The target is a formyltransferase family protein from Aeromonas, and the sequence used here may be a single domain of it.

Target sequence: MSLLDGVVLLCAQTARSAAYVQALIDKGLRPQGVIVFGSRANIPSSPRDLVVRTLPWFCPDLSIQVEDSLKAADWPFVTVEERALDSEALLSCLEVLSPSLLVYSGYGGQLVPDVVLNMTRVLHIHSGLLPRYRGSTTLYHEILEHNGCAASAILLAQTIDTGPLIASREYPMPPSGMDVDYLYDNLIRADLLTAVLAHYHVTGQLPSSQPQKELMPAYFVIHPVLKHLALKKVDSHRGSS

Starting binder sequence: DEDEDEDFEYLMDLLKKLEKADGDKDGIKKILKELAEYLIKAYEEMKDDGDNEYKRRFYKQQIKLIKHLMNN

Predicted starting complex, target first:
Amino acid sequence: MSLLDGVVLLCAQTARSAAYVQALIDKGLRPQGVIVFGSRANIPSSPRDLVVRTLPWFCPDLSIQVEDSLKAADWPFVTVEERALDSEALLSCLEVLSPSLLVYSGYGGQLVPDVVLNMTRVLHIHSGLLPRYRGSTTLYHEILEHNGCAASAILLAQTIDTGPLIASREYPMPPSGMDVDYLYDNLIRADLLTAVLAHYHVTGQLPSSQPQKELMPAYFVIHPVLKHLALKKVDSHRGSS
Amino acid sequence: DEDEDEDFEYLMDLLKKLEKADGDKDGIKKILKELAEYLIKAYEEMKDDGDNEYKRRFYKQQIKLIKHLMNN
Repeated sequence: MSLLDGVVLLCAQTARSAAYVQALIDKGLRPQGVIVFGSRANIPSSPRDLVVRTLPWFCPDLSIQVEDSLKAADWPFVTVEERALDSEALLSCLEVLSPSLLVYSGYGGQLVPDVVLNMTRVLHIHSGLLPRYRGSTTLYHEILEHNGCAASAILLAQTIDTGPLIASREYPMPPSGMDVDYLYDNLIRADLLTAVLAHYHVTGQLPSSQPQKELMPAYFVIHPVLKHLALKKVDSHRGSS
Repeated sequence: DEDEDEDFEYLMDLLKKLEKADGDKDGIKKILKELAEYLIKAYEEMKDDGDNEYKRRFYKQQIKLIKHLMNN
């Protein structure tokens, strides 16, 4: 079990946070602190996915709730009921924990406010190869245009997906039949997160960052017909079947 | 209300066609052309004002992406 000095995980009761927590536990990478924010009533009742363990990376069990994973691992955590990231309760928790690195896993589409960005470095894992695939639902745009996926680790800045690039990794298209939105998207993010934090543990530093020099237009949320086309590509490709 | 019902029925029709076109590159291109024409018509009918700014930019991006996919 490796303690990640100065690292705080800021997570919500979401599939992404469940994947992150489970992956960190699996790799024995314990954050110095964990904050779980937002309403427990907002955790979607996910169907029980039959988890196909055909990949060389850790595959989370999304039927396990974030807090249950933390309790089973004996990882202490603080709860904040407010969903807003600039709430007095959340900011007080951050002041007490005093992270040197905050790993962010909030709700979809939620932006980290400047007050948090001014307190600490904030690590975010984006599902898409930056700088090209910035914006919304970029996993599907990348599947459509390049028959592949990627994850990018950045330090957050005020403009979405434009902060310094810490690391990236290309991934194959999801196996045919795998849930893309909740399972595959989150497992590639979790894989890259554990690689970044393992490097941080061994060296005491994040991987070397590079400014993103190109200004790329952000993708909007994908049109439903185009999303369906992307899913058809996933189910019909012969890569991992 | 009637326009929204027609849009939903149109969308469902395209999704059914796409399901049947699995592996048919020419069929998929025809479906994409149909979608592009539909979005172009909706974009051109939409007033160019602040109330429609986000929706117009969304349509413009989707039309550009569809044209790219049809040509590659």

The site combines a loop running from Tyr219 to His223, the helical stretch that follows it from Pro224 to Ser236, and the helical residues His141, Leu144 and Glu145. A 72-residue minibinder meets this surface with three helices. Each trial makes one swap in the incumbent, the best design up to that point. All structures and changes in binding are computed from predicted interfaces, not measured.

## Trial 1: position 57

Phenylalanine in place of Arg57, in the binder's third helix, is expected to hurt. The arginine lies against the target's Phe220, whereas the variant cannot be placed on the target with confidence, so its contacts are unknown. A rigid ring may be a poor substitute for a long, flexible, charged side chain here, even beside an aromatic partner.

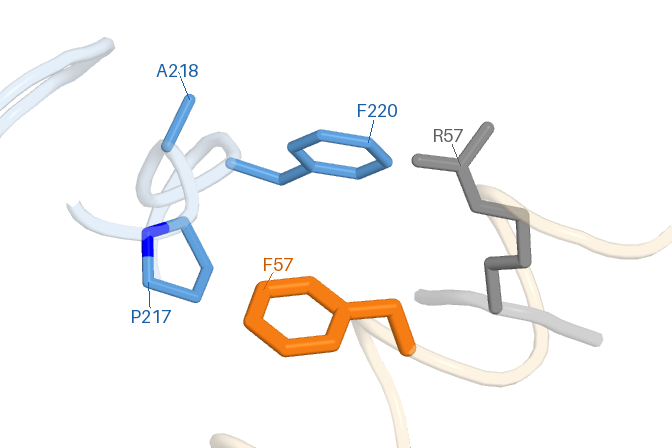
Phenylalanine in place of binder Arg57 near target Pro217, Ala218 and Phe220, with the old side chain gray, the new one orange and the target's residues blue. The close-ups each come from a single predicted structure, whose polar contacts are dashed; the text counts only contacts that most of the models share.

## Trial 2: position 35

With phenylalanine in place of Leu35, in the second helix, the modelled interaction is essentially unchanged. The ring keeps the leucine's contacts with target His223 and Val225 and adds Leu226, which binder Gln62 now also touches. However, binder Leu18 loses target His228, and binder Leu32 loses target Leu229. Gains and losses plausibly cancel, and the leucine stays.

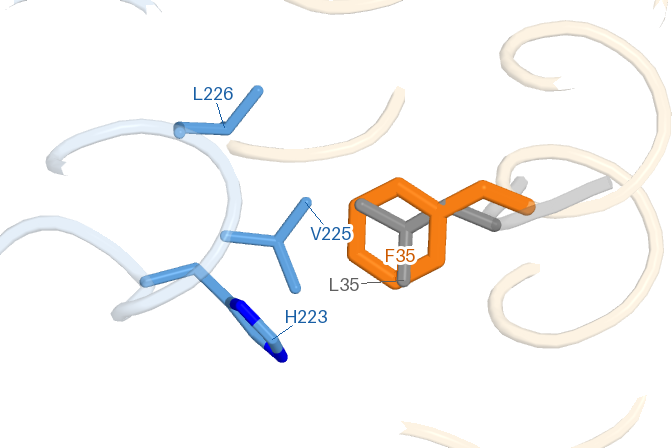
Phenylalanine in place of binder Leu35, with target His223, Val225 and Leu226.

## Trial 3: position 62

Phenylalanine in place of Gln62, in the third helix, is computed to be unfavorable. The glutamine rests against target His223 and hydrogen-bonds to its backbone. No reliable binding arrangement emerges for the variant, but a phenyl ring cannot make that bond and might leave a polar backbone group without a partner.

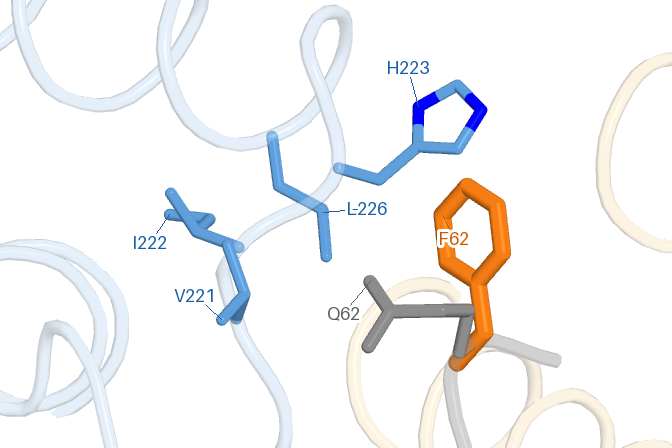
Phenylalanine in place of binder Gln62, with target Val221, Ile222, His223 and Leu226.

## Trial 4: position 61

The modelled interaction gets stronger with phenylalanine in place of Gln61, in the third helix. The glutamine hydrogen-bonds to the backbone of target Ala218 and Phe220 and touches Tyr219 and Phe220. The ring gives up those bonds, keeps both aromatic neighbors and reaches His141, suggesting that this cluster of rings suits a flat, nonpolar partner.

Other contacts shift too and may contribute. Binder Phe58 gains target Val221, binder Gln62 moves its hydrogen bond from the backbone of His223 to that of Val221, and binder His68 forms one with target Glu145. The design with Phe61 becomes the incumbent.

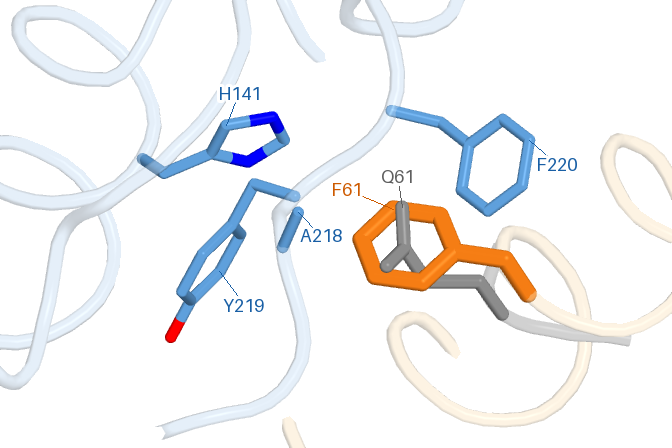
Phenylalanine in place of binder Gln61, with target His141, Ala218, Tyr219 and Phe220.

## Trial 5: position 32

Phenylalanine in place of Leu32, in the second helix, is expected to hurt badly. In the incumbent this leucine only grazes target Leu226 and Leu229, and the variant's position on the target is uncertain. So light a contact does not explain so large a loss. The ring may disturb the packing of the binder's own helices.

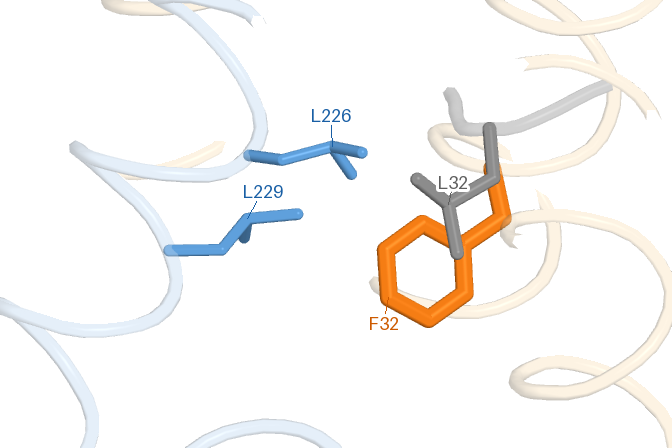
Phenylalanine in place of binder Leu32, with target Leu226 and Leu229.

## Trial 6: position 61

Arginine in place of Phe61 makes the modelled interaction much weaker. The arginine touches target Phe220 and hydrogen-bonds to the backbone of Ala218, but loses His141 and Tyr219. Binder Phe58 meanwhile trades target Val221 for His223. A backbone hydrogen bond appears to be poor compensation for the ring's broad contact.

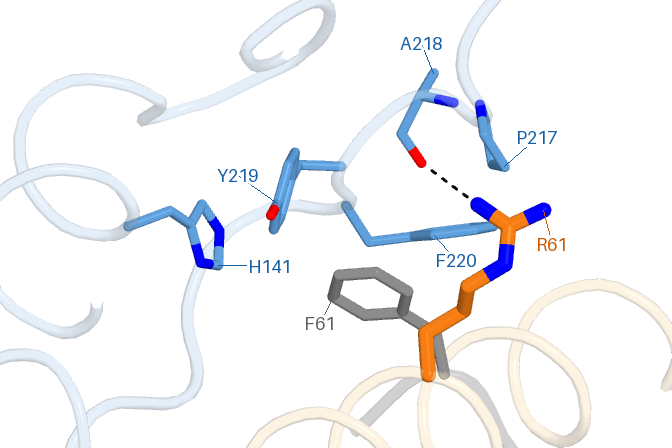
Arginine in place of binder Phe61, with target His141, Pro217, Ala218, Tyr219 and Phe220.

## Trial 7: position 61

Serine in place of Phe61 is computed to be unfavorable. Of the ring's target partners, the serine keeps only Phe220, presumably being too short to reach His141 and Tyr219. Binder Gln62 recovers its hydrogen bond to the backbone of target His223, while binder His68 loses its bond to target Glu145. Phe61 is retained.

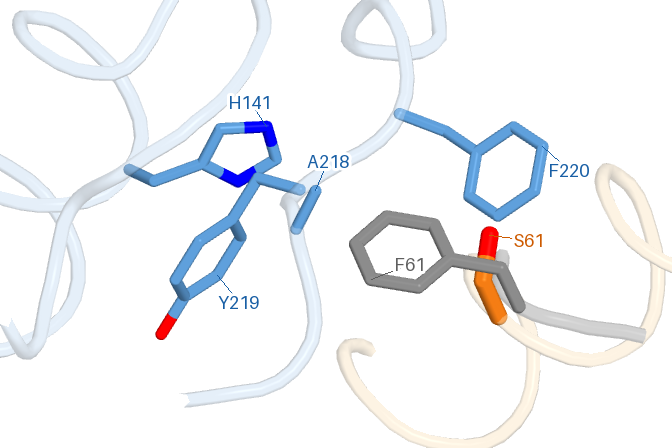
Serine in place of binder Phe61, with target His141, Ala218, Tyr219 and Phe220.

## Trial 8: position 22

Threonine in place of Asp22, in the loop after the first helix, is computed to be neutral. Both side chains rest against target Lys232, which suggests that this contact does not depend on a negative charge. The aspartate remains.

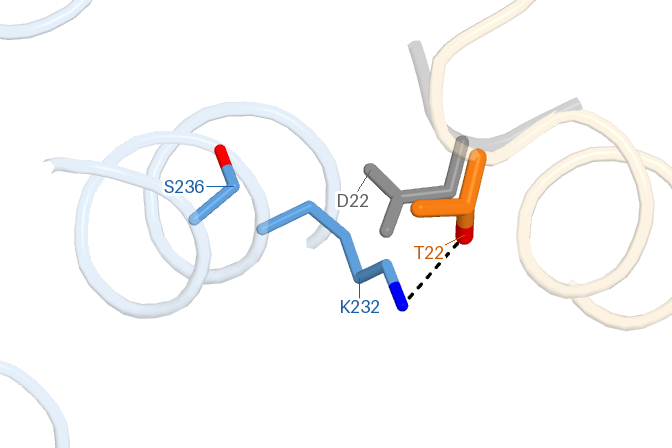
Threonine in place of binder Asp22, with target Lys232 and Ser236.

## Trial 9: position 57

Lysine in place of Arg57 is expected to make little difference. Like arginine, it lies against target Phe220. Both are long, flexible and positively charged, so some of these shared features may be what phenylalanine lacks at this position. The incumbent keeps its arginine.

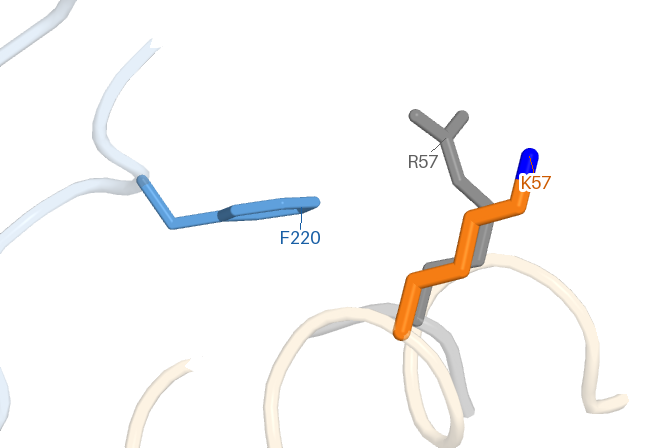
Lysine in place of binder Arg57, with target Phe220.

## Trial 10: position 19

Aspartate in place of Glu19, in the first helix, is expected to help. Either acid hydrogen-bonds to target His228 and forms a salt bridge with Lys232, so the contacts do not account for the gain. One possibility is that the shorter side chain holds its carboxylate in position with less loss of flexibility. Asp19 is carried forward alongside Phe61.

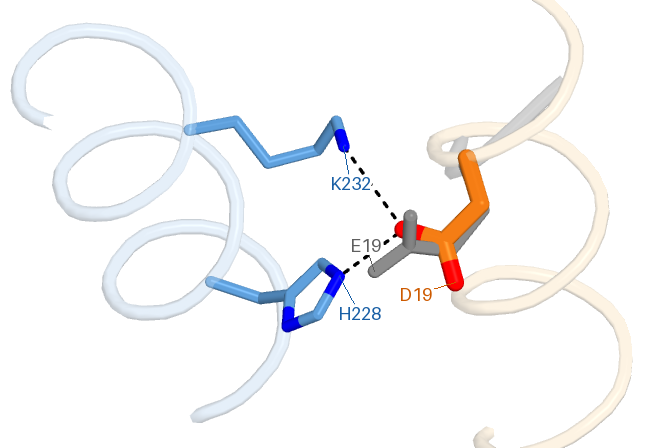
Aspartate in place of binder Glu19, with target His228 and Lys232.

## Trial 11: position 61

Leucine in place of Phe61 is computed to be strongly unfavorable. It keeps target Phe220 but loses His141 and Tyr219, and this outweighs any benefit from binder Phe58 touching target His223 or binder Gln62 bonding to its backbone. Hydrophobicity alone seems insufficient, since a branched side chain lacks the reach and flat face of the ring.

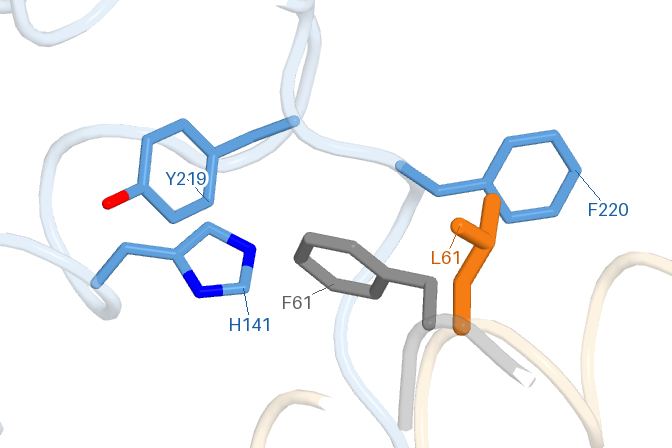
Leucine in place of binder Phe61, with target His141, Tyr219 and Phe220.

## Trial 12: position 11

The modelled interaction hardly changes with alanine in place of Leu11, in the first helix. The leucine makes only glancing contact with target His223 and Val225, and the alanine just brushes Val225. Binder Asp22 gains a salt bridge with target Lys232, with no evident net benefit. Position 11 appears peripheral, and the swap is not kept.

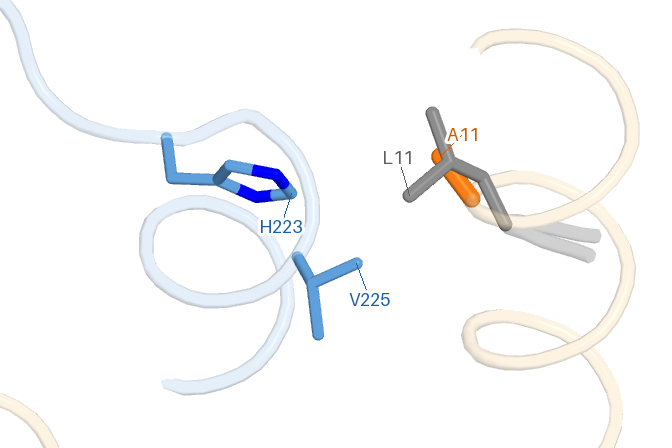
Alanine in place of binder Leu11, with target His223 and Val225.

## Trial 13: position 58

Tryptophan in place of Phe58, in the third helix, is computed to be favorable. The phenylalanine touches target Phe220 and Val221. The tryptophan lies against Phe220 and His223 and hydrogen-bonds to the backbone of Val221, while binder Gln62 gains a bond to the backbone of His223.

Indole offers both a broad aromatic face and an NH donor, which probably suits a loop presenting rings next to available backbone groups. Trp58 joins Asp19 and Phe61 in the incumbent.

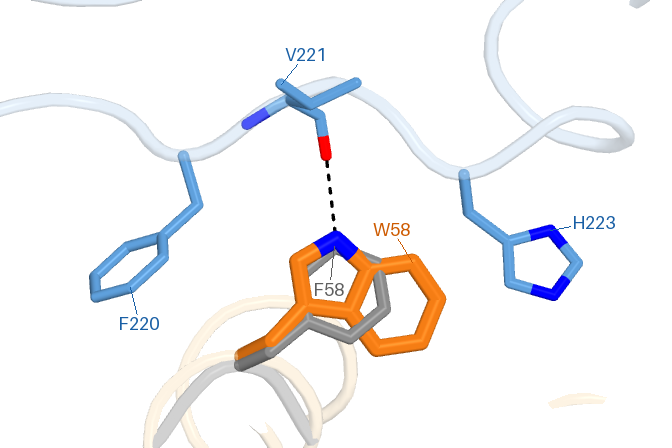
Tryptophan in place of binder Phe58, with target Phe220, Val221 and His223.

## Trial 14: position 35

Tried on the present incumbent, phenylalanine in place of Leu35 again leaves the modelled interaction about the same. The ring adds target Leu226 to the leucine's contacts with His223 and Val225, but binder Leu18 loses target His228 and binder Leu39 loses target His223. Extra bulk here seems to redistribute the packing without improving it, and Leu35 stays.

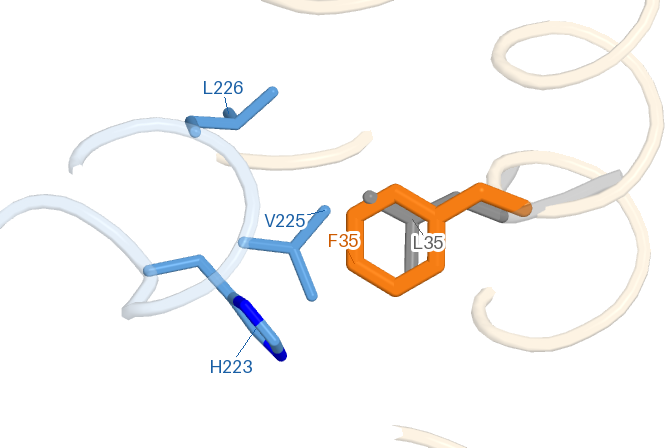
Phenylalanine in place of binder Leu35, beside target His223, Val225 and Leu226.

## Trial 15: position 61

With asparagine in place of Phe61, the modelled interaction gets weaker. Binder Leu35 picks up target Leu226, but the small amide itself touches only Phe220. Asparagine thus shares with arginine, serine and leucine the loss of target His141 and Tyr219, the likeliest common reason that all fall short of phenylalanine.

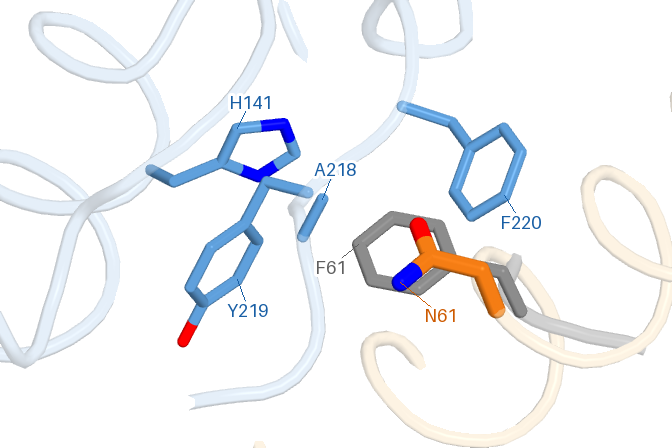
Asparagine in place of binder Phe61, with target His141, Ala218, Tyr219 and Phe220.

## Trial 16: position 72

Glutamine in place of Asn72, at the binder's C-terminus, is expected neither to help nor to hurt. The asparagine has no consistent partner on the target, and the longer glutamine only skims Leu144, Glu145 and Lys233. Such light contact from a chain end probably contributes little, and the swap is not adopted.

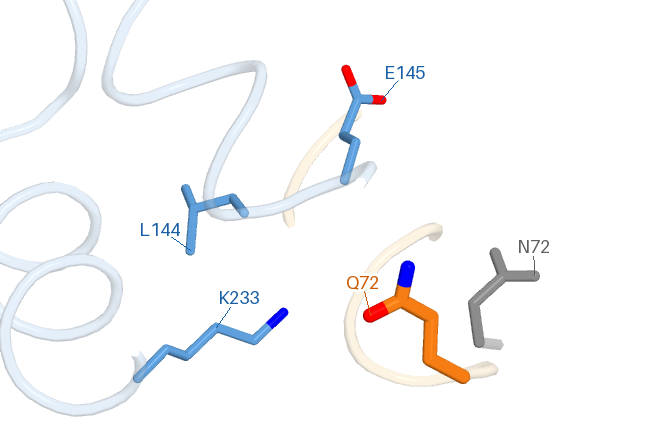
Glutamine in place of binder Asn72, with target Leu144, Glu145 and Lys233.

## Trial 17: position 68

Lysine in place of His68, in the third helix, is computed to have no clear effect. The histidine rests against target Glu145. The lysine forms a salt bridge with that glutamate but also approaches the positive charge of target Arg132, so repulsion may offset the attraction. His68 is retained.

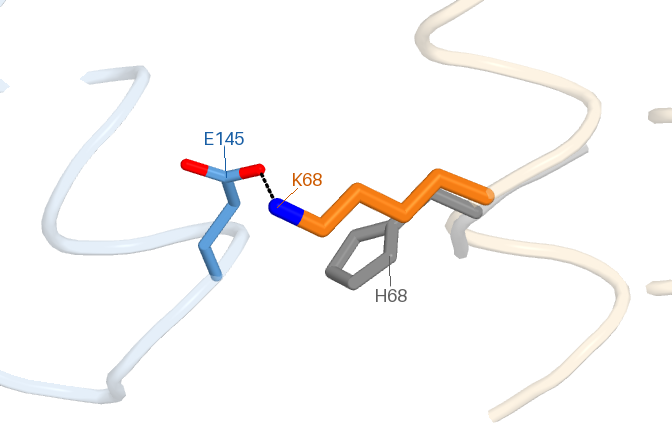
Lysine in place of binder His68, with target Glu145.

## The resulting design

The best design carries aspartate in place of Glu19, tryptophan in place of Phe58 and phenylalanine in place of Gln61. Its modelled interaction is much stronger than that of the starting binder, and its interface is predicted with confidence.

Final binder sequence: DEDEDEDFEYLMDLLKKLDKADGDKDGIKKILKELAEYLIKAYEEMKDDGDNEYKRRWYKFQIKLIKHLMNN

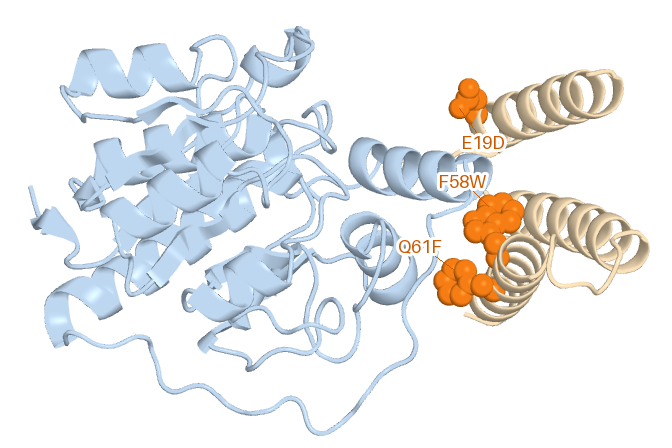
The whole final complex, with the target pale blue, the binder pale orange and the side chains that differ from the start shown as orange spheres.

Against this target, the predictions favor a third helix that meets the loop with aromatic side chains while supplying hydrogen bonds to its backbone. Binder position 61 does best with phenylalanine, spanning target His141, Tyr219 and Phe220. Position 58 does best with tryptophan, which covers Phe220 and His223 and bonds to the backbone of Val221. Glutamine at 62 bonds to the backbone of Val221 and His223, and either arginine or lysine serves at 57 beside Phe220. On the first helix, the predictions favor aspartate over glutamate at 19, facing target His228 and Lys232.

Nonpolar contacts fill out the modelled interface. Binder Leu14, Leu15 and Leu35 meet target Val225, binder Ile28 and Leu32 meet Leu229, binder Leu65 and Ile66 meet Leu226, and binder Leu69 meets Leu144. Most of these are untested, so their individual importance is unknown. The swaps tried at binder positions 11, 22, 35, 68 and 72 make little computed difference. The predictions argue against giving up the ring at 61, whether for a polar, charged or aliphatic side chain, and against introducing phenylalanine at 32, 57 or 62.